Binder replacements against a DUF971 domain-containing protein

The target is a DUF971 domain-containing protein from Sedimenticola.

Target sequence: MEKNPKPTDIILHQQAHTLELVFDNGKRFNLSWEYLRTFSPSKEVRARFGKERILVLDKQDVVLEQMKPIGNYALKLYFSDGHNSGLYDWRFLYELGVNQEQYWQDHLDRVAKLPAR

Starting minibinder sequence: SEKAKAKALKQYEKAKEKAKKNGGEVIFSVRFPLGPDDDDDDDGDLLSIEYTGDLEDFEKNAKKYLDFIYDWLEAKEEEEEQ

The two are predicted to dock like this:
């Protein structure tokens, strides 16, 4: 994993509903707003001792309403469902980018195991 | 700085006018030098902050994105004062 990735581009795509990041090692990631919300690093979501992260559902229509920089190391993201407690540092955003296919598949697999809602 | 904010506002207004004419998705882009030096250096130490959308997106959301750019500029100034 890249130790201290720094972005060179931050691109917000309103119609695609993605946040695109380019990092100083040349890696480029397109992260959907749904994915960012689903894997929020807030303590309501992140993994707890002995347990997987909280399974966040039904965010396919979430809108990223606002972003704020936190120092030079992170973004705070404000979502249309009222969620704004996640601090997305560059290392975490890079991790999300590198693992996007695997993390999303793991999410779908967990959703598929839920009882009917 | 007020000069950088004025440049960002100008780029915002230009993108909005382009969206009115084209009816499609356009790019609002602001580039920042990472160092303290000059206005027209285009070497590799830039941060690019971009927003893409159509006119409806600009009318509805882009002011918040312009505010993000302003917040970014103020965060840089506070860091430099440290």
């Amino acid at each position: 994993m890249e130790k201290n990735p720094k972005p060179t581009d931050i691109i917000l795509h309103q119609q695609a509903h993605t946040l695109e990041l380019v990092f100083d090692n040349g890696k480029r990631f397109n992260l959907s707003w749904e994915y960012l919300r689903t894997f929020s690093p807030s303590k309501e979501v992140r993994a707890r001792f002995g347990k997987e992260r909280i399974l966040v559902l039904d965010k396919q229509d979430v809108v990223l309403e606002q972003m704020k920089p936190i120092g030079n190391y992170a973004l705070k993201l404000y979502f249309s469902d009222g969620h704004n407690s996640g601090l997305y540092d560059w290392r975490f955003l890079y991790e999300l980018g590198v693992n996007q296919e695997q993390y999303w598949q793991d999410h779908l697999d967990r959703v598929a195991k839920l009882p009917a809602r | 700085s007020e000069k950088a904010k004025a440049k960002a506002l100008k780029q915002y207004e230009k993108a909005k006018e382009k969206a009115k004419k084209n009816g499609g998705e356009v790019i609002f882009s602001v580039r920042f030098p990472l160092g303290p030096d000059d206005d027209d250096d285009d070497d590799g130490d830039l941060l690019s902050i971009e927003y893409t959308g159509d006119l409806e997106d600009f009318e509805k959301n882009a002011k918040k994105y312009l505010d993000f750019i302003y917040d970014w500029l103020e965060a840089k100034e506070e860091e430099e004062e440290q």

All structures here are computed, so every effect on binding is a prediction, not a measurement.

Trial 1. What does p.Asp54Ser + p.Asn61Thr + p.Phe68Thr do to the starting binder? Result: The predicted effect is strongly negative, and the variant cannot be placed reliably on the target. In the starting design, Phe68 of the binder's second helix rests against target Met67, Lys68, Pro69 and Leu75, while binder Asp54 and Asn61 only graze target Gln15 and Gln14. Threonine is too short to cover that largely nonpolar patch, a plausible cause, though the three replacements are not separated.

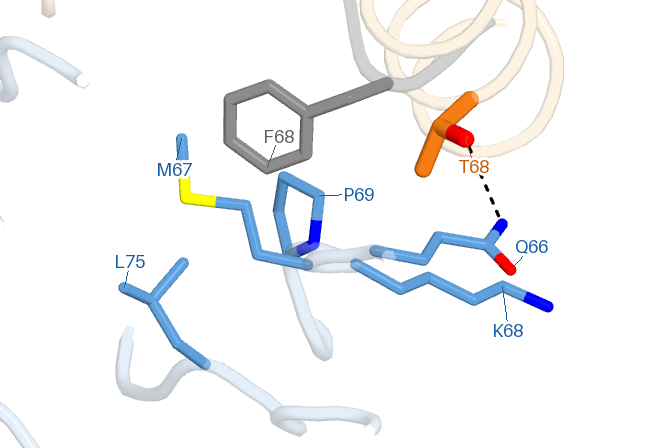
The site of p.Phe68Thr, with the old side chain in gray, the new one in orange, and target Gln66, Met67, Lys68, Pro69 and Leu75 in blue. Dashes in these pictures mark polar contacts in a single prediction; a bond that most other predictions lack is treated as absent in the text.

Trial 2. How does p.Glu25Arg + p.Ala75Leu compare with the starting design? Result: It ranks lower, with no dependable model of the complex. Binder Glu25, in a loop, originally lies against target Gln15, and Ala75, in the second helix, just reaches target Gly71. One replacement reverses a charge and the other adds bulk near a target loop. Either could disturb the fit.

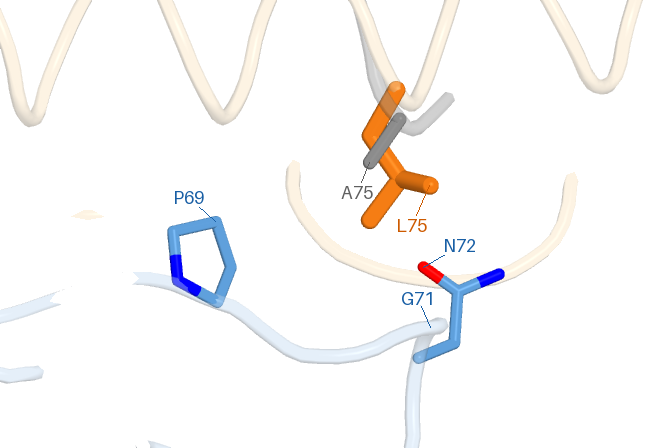
The site of p.Ala75Leu, with target Pro69, Gly71 and Asn72.

Trial 3. What follows from p.Ser48Thr + p.Phe68His + p.Lys76Glu? Result: The rank is essentially unchanged, so the starting design remains the running best. Thr48, in the binder's second strand, keeps the backbone hydrogen bonds to target Thr8 and Ile10 but loses serine's contacts with target Asp9. Binder His68 leaves phenylalanine's patch, instead hydrogen bonding to the backbone of target Glu65 and leaning on target Gln66. Binder position 76 loses a faint contact with target Asn72. The whole binder shifts, and new contacts, including a salt bridge from its Asp45 to target Lys6, may offset those lost.

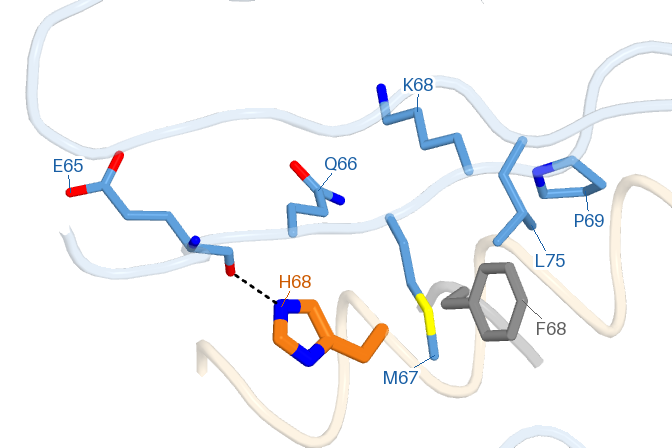
The site of p.Phe68His, with target Glu65, Gln66, Met67, Lys68, Pro69 and Leu75.

Trial 4. Where does p.Leu47Ala + p.Ile49Leu + p.Glu79Asp rank? Result: Lower than the running best, and its position on the target is uncertain. Beforehand, Leu47 of the binder's second strand covers target Thr8 and Ile10, its neighbor Ile49 brushes target Ile10, and Glu79 of the second helix hydrogen bonds to target Asn72. Alanine removes nonpolar surface and aspartate has a shorter reach than glutamate, so either might contribute.

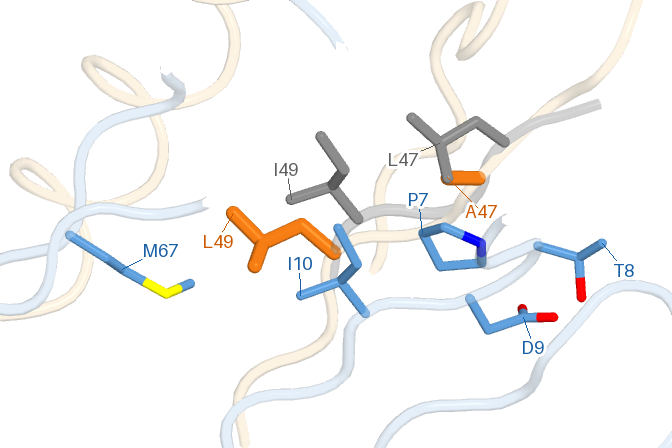
The sites of p.Leu47Ala + p.Ile49Leu, with target Pro7, Thr8, Asp9, Ile10 and Met67.

Trial 5. What happens with p.Ser48Thr + p.Glu50Arg + p.Thr52Val? Result: The predicted effect is positive, and this variant becomes the running best. All three lie in the binder's second strand and keep their backbone hydrogen bonds along the target stretch from Thr8 to Gln14. Binder Arg50 still rests on target Ile11, but removes a negative charge from beside target Asp9. Binder Thr48 touches Asp9 without serine's hydrogen bond, and Val52 exchanges a hydrogen bond to target His13 for packing. Relief of charge repulsion is a reasonable explanation, although no replacement is tested alone.

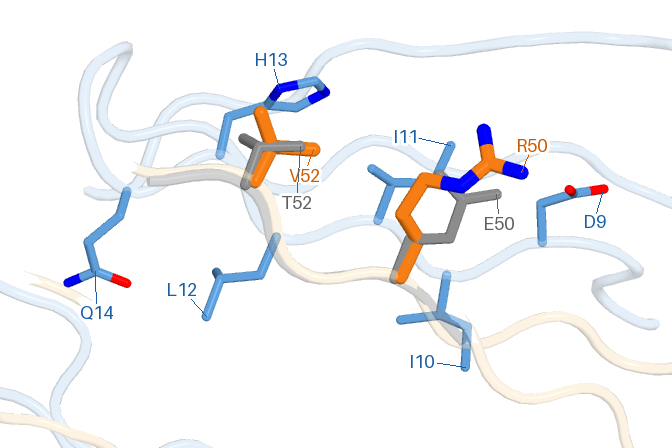
The sites of p.Thr52Val + p.Glu50Arg, with target Asp9, Ile10, Ile11, Leu12, His13 and Gln14.

Trial 6. How does the new running best respond to p.Leu34Gln + p.Asp57Thr? Result: The predicted effect is neutral, and neither replacement is kept. Binder loop residue 34 gives up a marginal contact with target Pro7. In the second helix, Thr57 still lies against target Gln14 but lacks aspartate's hydrogen bond to target Gln15. Binder Val52 also leaves target His13, while binder Lys64 meets target Gln66. The lost contacts seem either minor or compensated.

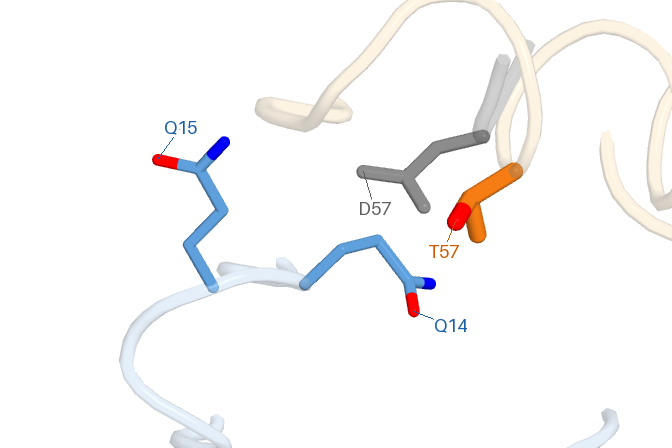
The site of p.Asp57Thr, with target Gln14 and Gln15.

Trial 7. What is the effect of p.Gly53Tyr + p.Asp57Ser + p.Lys64Glu? Result: The variant ranks much lower, and no convincing complex emerges. Gly53, in the binder's second strand, sits close to target Gln14 and Gln15, where a tyrosine ring may not fit. Binder Lys64 skirts target Glu65, so glutamate could bring like charges together. Serine could also cost binder position 57 its hydrogen bond to Gln15, but that loss is tolerated in trial 6, making it a less likely sole cause.

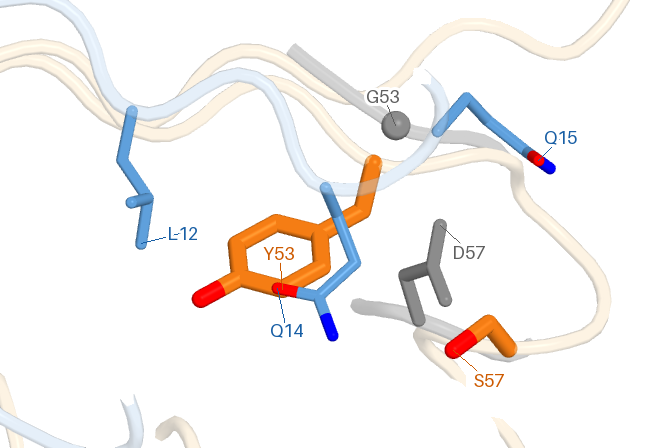
The sites of p.Asp57Ser + p.Gly53Tyr, with target Leu12, Gln14 and Gln15.

Trial 8. What does p.Ile49Leu do by itself? Result: It ranks higher and is carried forward. Isoleucine at this binder strand position only brushes target Ile10, whereas leucine settles against it. The two side chains are the same size, but leucine branches farther from the backbone, which probably suits this nonpolar neighbor. The gain comes even though binder Tyr51 moves from target Leu12 to Gln14, and binder Asp57 and Tyr65 lose hydrogen bonds to target Gln15 and Gln14. This suggests that the other replacements account for the drop in trial 4.

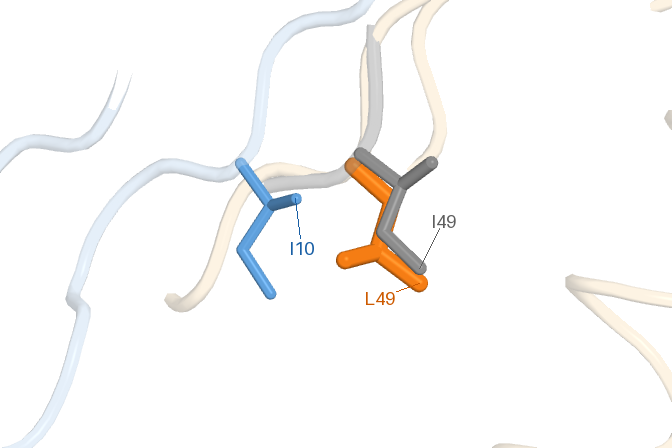
The site of p.Ile49Leu, with target Ile10.

Trial 9. What comes of p.Tyr51Phe + p.Tyr65Phe? Result: The predicted effect is positive, and both replacements join the running best. Each removes a hydroxyl and keeps the aromatic ring. Phe51, on the binder's strand, adds target Leu12 to its contact with target Gln14. Phe65, on the second helix, goes from grazing the target to resting on its Leu12 and Met67. These nonpolar side chains likely favor rings with no polar group to bury, though the credit cannot be divided. Binder Glu25 and Asp57 also gain hydrogen bonds to target Gln15.

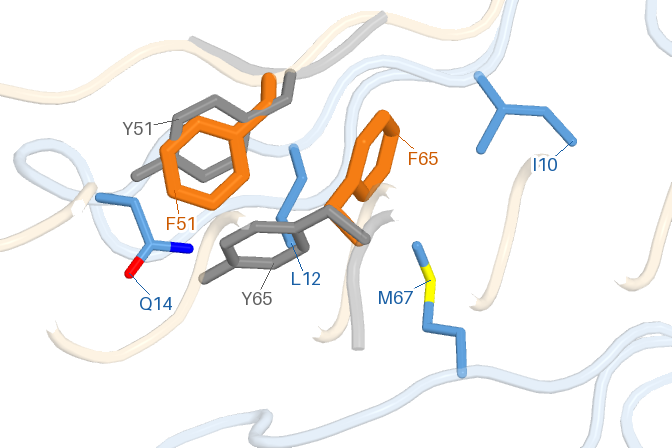
The sites of p.Tyr65Phe + p.Tyr51Phe, with target Ile10, Leu12, Gln14 and Met67.

Trial 10. How does p.Glu25Arg + p.Phe68Asn fare? Result: It ranks far lower than the running best. Binder Arg25 loses glutamate's hold on target Gln15. Binder Asn68 hydrogen bonds to target Gln66 and the backbone of Met67 and still touches Lys68, but no longer covers Pro69 or Leu75. Binder Phe65 also lets go of target Leu12. The new polar contacts apparently cannot repay the lost packing, although Arg25, also present in the lower-ranked trial 2, may share responsibility.

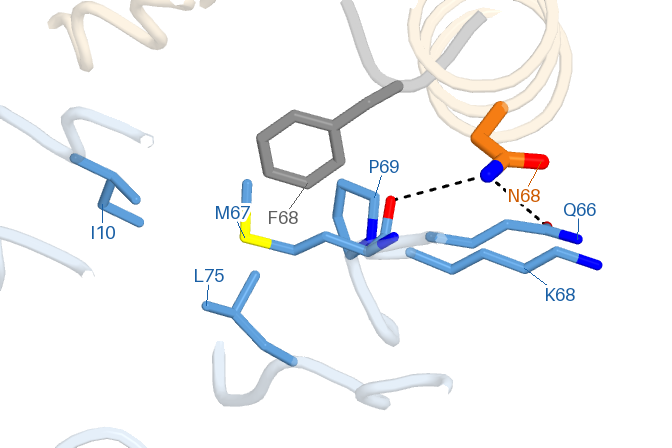
The site of p.Phe68Asn, with target Ile10, Gln66, Met67, Lys68, Pro69 and Leu75.

Trial 11. What changes with p.Phe68Tyr + p.Trp72Tyr? Result: The predicted effect is strongly negative, and the modeled placement becomes unreliable. In the running best, binder Phe68 and Trp72 sit a helical turn apart and both touch target Pro69, with Trp72 also reaching target Trp90. Both tyrosines could push a hydroxyl into nonpolar surroundings, but there are no trustworthy new contacts to confirm this.

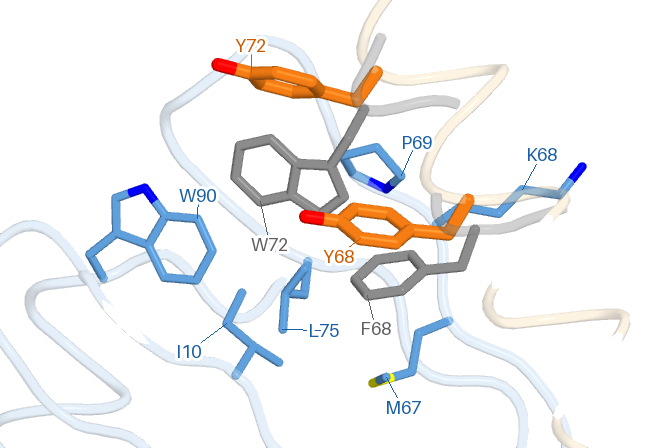
The sites of p.Phe68Tyr + p.Trp72Tyr, with the variant laid onto the earlier design's pose beside target Ile10, Met67, Lys68, Pro69, Leu75 and Trp90.

Trial 12. Where does p.Asn61His + p.Trp72Met + p.Glu79Ala land? Result: It ranks higher and takes over as the running best. All three are in the binder's second helix. His61 rests on target Gln14 in place of asparagine's hydrogen bond, Met72 keeps target Pro69 but not Trp90, and Ala79 gives up the hydrogen bond to target Asn72. Binder Phe68 also leaves target Lys68. These changes are mostly losses and do not explain the gain, though flexible methionine may fit more easily than a rigid ring.

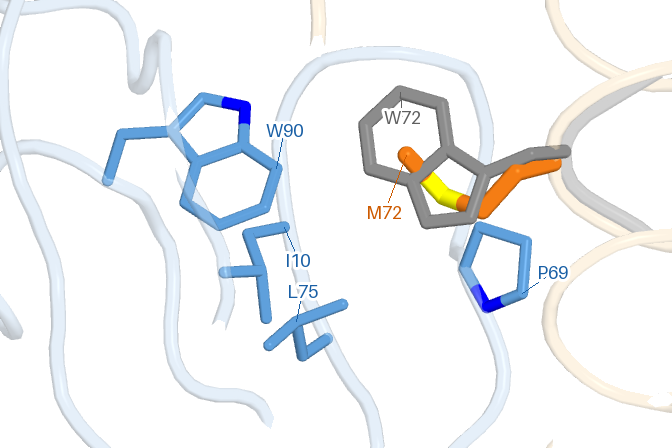
The site of p.Trp72Met, with target Ile10, Pro69, Leu75 and Trp90.

Trial 13. What does p.Leu47Phe + p.Phe68Met + p.Asp71Glu bring? Result: A much lower rank. Binder Phe47 adds target Ile10 to its contact with Thr8, but binder Met68 keeps only target Met67 and Pro69, losing Ile10 and Leu75. Binder Glu71 trades packing on Pro69 for a salt bridge to target Lys68. Salt bridges also form from binder Asp45 to target Lys6 and from binder Arg50 to target Asp9. Such charge pairs, probably exposed to water, may be worth less than the lost packing.

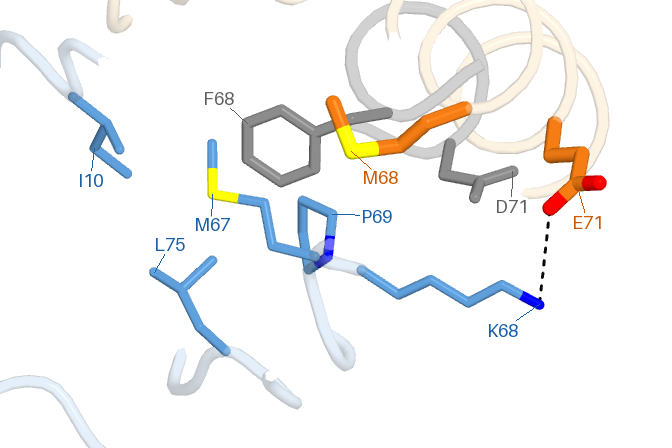
The sites of p.Phe68Met + p.Asp71Glu, with target Ile10, Met67, Lys68, Pro69 and Leu75.

Trial 14. How does p.Leu34Phe + p.Leu46Val + p.Asp71Pro compare? Result: The predicted effect is sharply negative, with no clear docking position. Binder Leu34 and Leu46 start out only skimming target Pro7 and Thr8, while binder Asp71 lies against target Pro69. Proline cannot donate a backbone hydrogen bond and may distort the second helix, making it the likeliest cause, though it is not isolated.

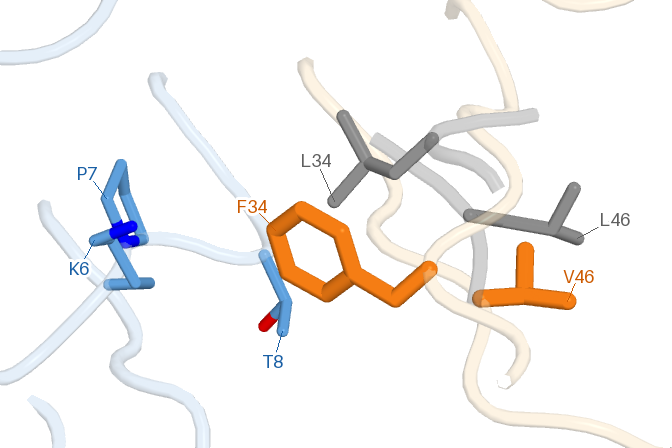
The sites of p.Leu34Phe + p.Leu46Val, with the variant laid onto the earlier design's pose beside target Lys6, Pro7 and Thr8.

Trial 15. What results from p.Gln11Lys + p.Gly23Ala + p.Asp54Val? Result: The rank stays about level, and the running best is retained. Binder positions 11, in the first helix, and 23, in a loop, make no lasting contact with the target before or after. At binder loop position 54, valine lies against target Gln15, replacing aspartate's hydrogen bond.

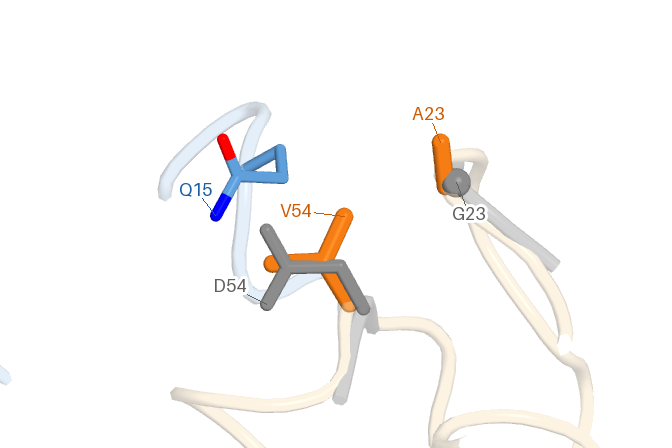
The sites of p.Asp54Val + p.Gly23Ala, with target Gln15.

Trial 16. What does p.Asp54Val do alone? Result: The predicted effect is negative, so aspartate stays. Binder Val54 again touches target Gln15, but its side chain cannot hydrogen bond to the amide. Binder Phe65 loses target Met67 and Thr48 loses target Asp9, while gains such as a salt bridge from binder Arg50 to Asp9 do not compensate. Aspartate seems the better partner for Gln15. The other replacements in trial 15 may offset this cost, though their contacts do not show how.

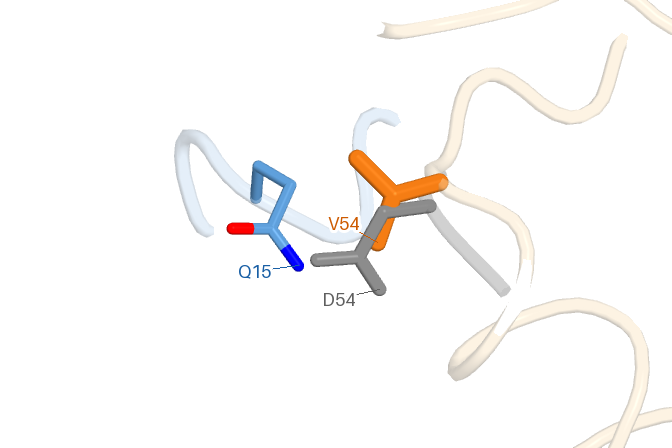
The site of p.Asp54Val, with target Gln15.

The overall best is the design from trial 12, which also carries the replacements from trials 5, 8 and 9. It ranks far higher than the start, and its interface is predicted with confidence.

Final sequence: SEKAKAKALKQYEKAKEKAKKNGGEVIFSVRFPLGPDDDDDDDGDLLTLRFVGDLEDFEKHAKKFLDFIYDMLEAKEEAEEQ

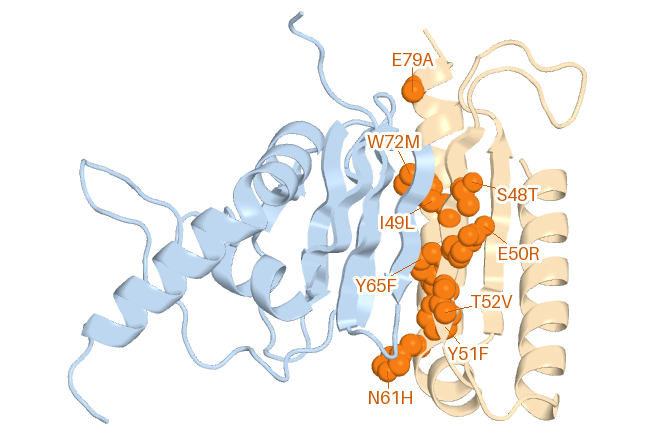
The whole final complex, with the target in pale blue, the binder in pale orange, and side chains that differ from the start as orange spheres.

The predictions favor a binder strand that pairs, through the backbones of Thr48, Arg50 and Val52, with target Thr8, Ile10, Leu12 and Gln14, and keeps negative charge away from target Asp9. They favor nonpolar side chains alongside it: binder Leu49 on target Ile10, Phe51 near target Leu12 and Gln14, Phe65 on target Leu12 and Met67, and Met72 on target Pro69. Binder Phe68 spans target Ile10, Met67, Pro69 and Leu75. Among the alternatives there, all tried with other replacements, only the histidine variant holds its rank, in a shifted pose. At the polar edge, the models favor binder Asp54 hydrogen bonding to target Gln15, with binder His61 resting on target Gln14.

The models disfavor valine at binder position 54 on its own. On the weaker evidence of combined replacements, they also argue against alanine at 47, arginine at 25, bulk at 53 or 75, tyrosine at 68 and 72, proline within the second helix, and giving up nonpolar packing for salt bridges.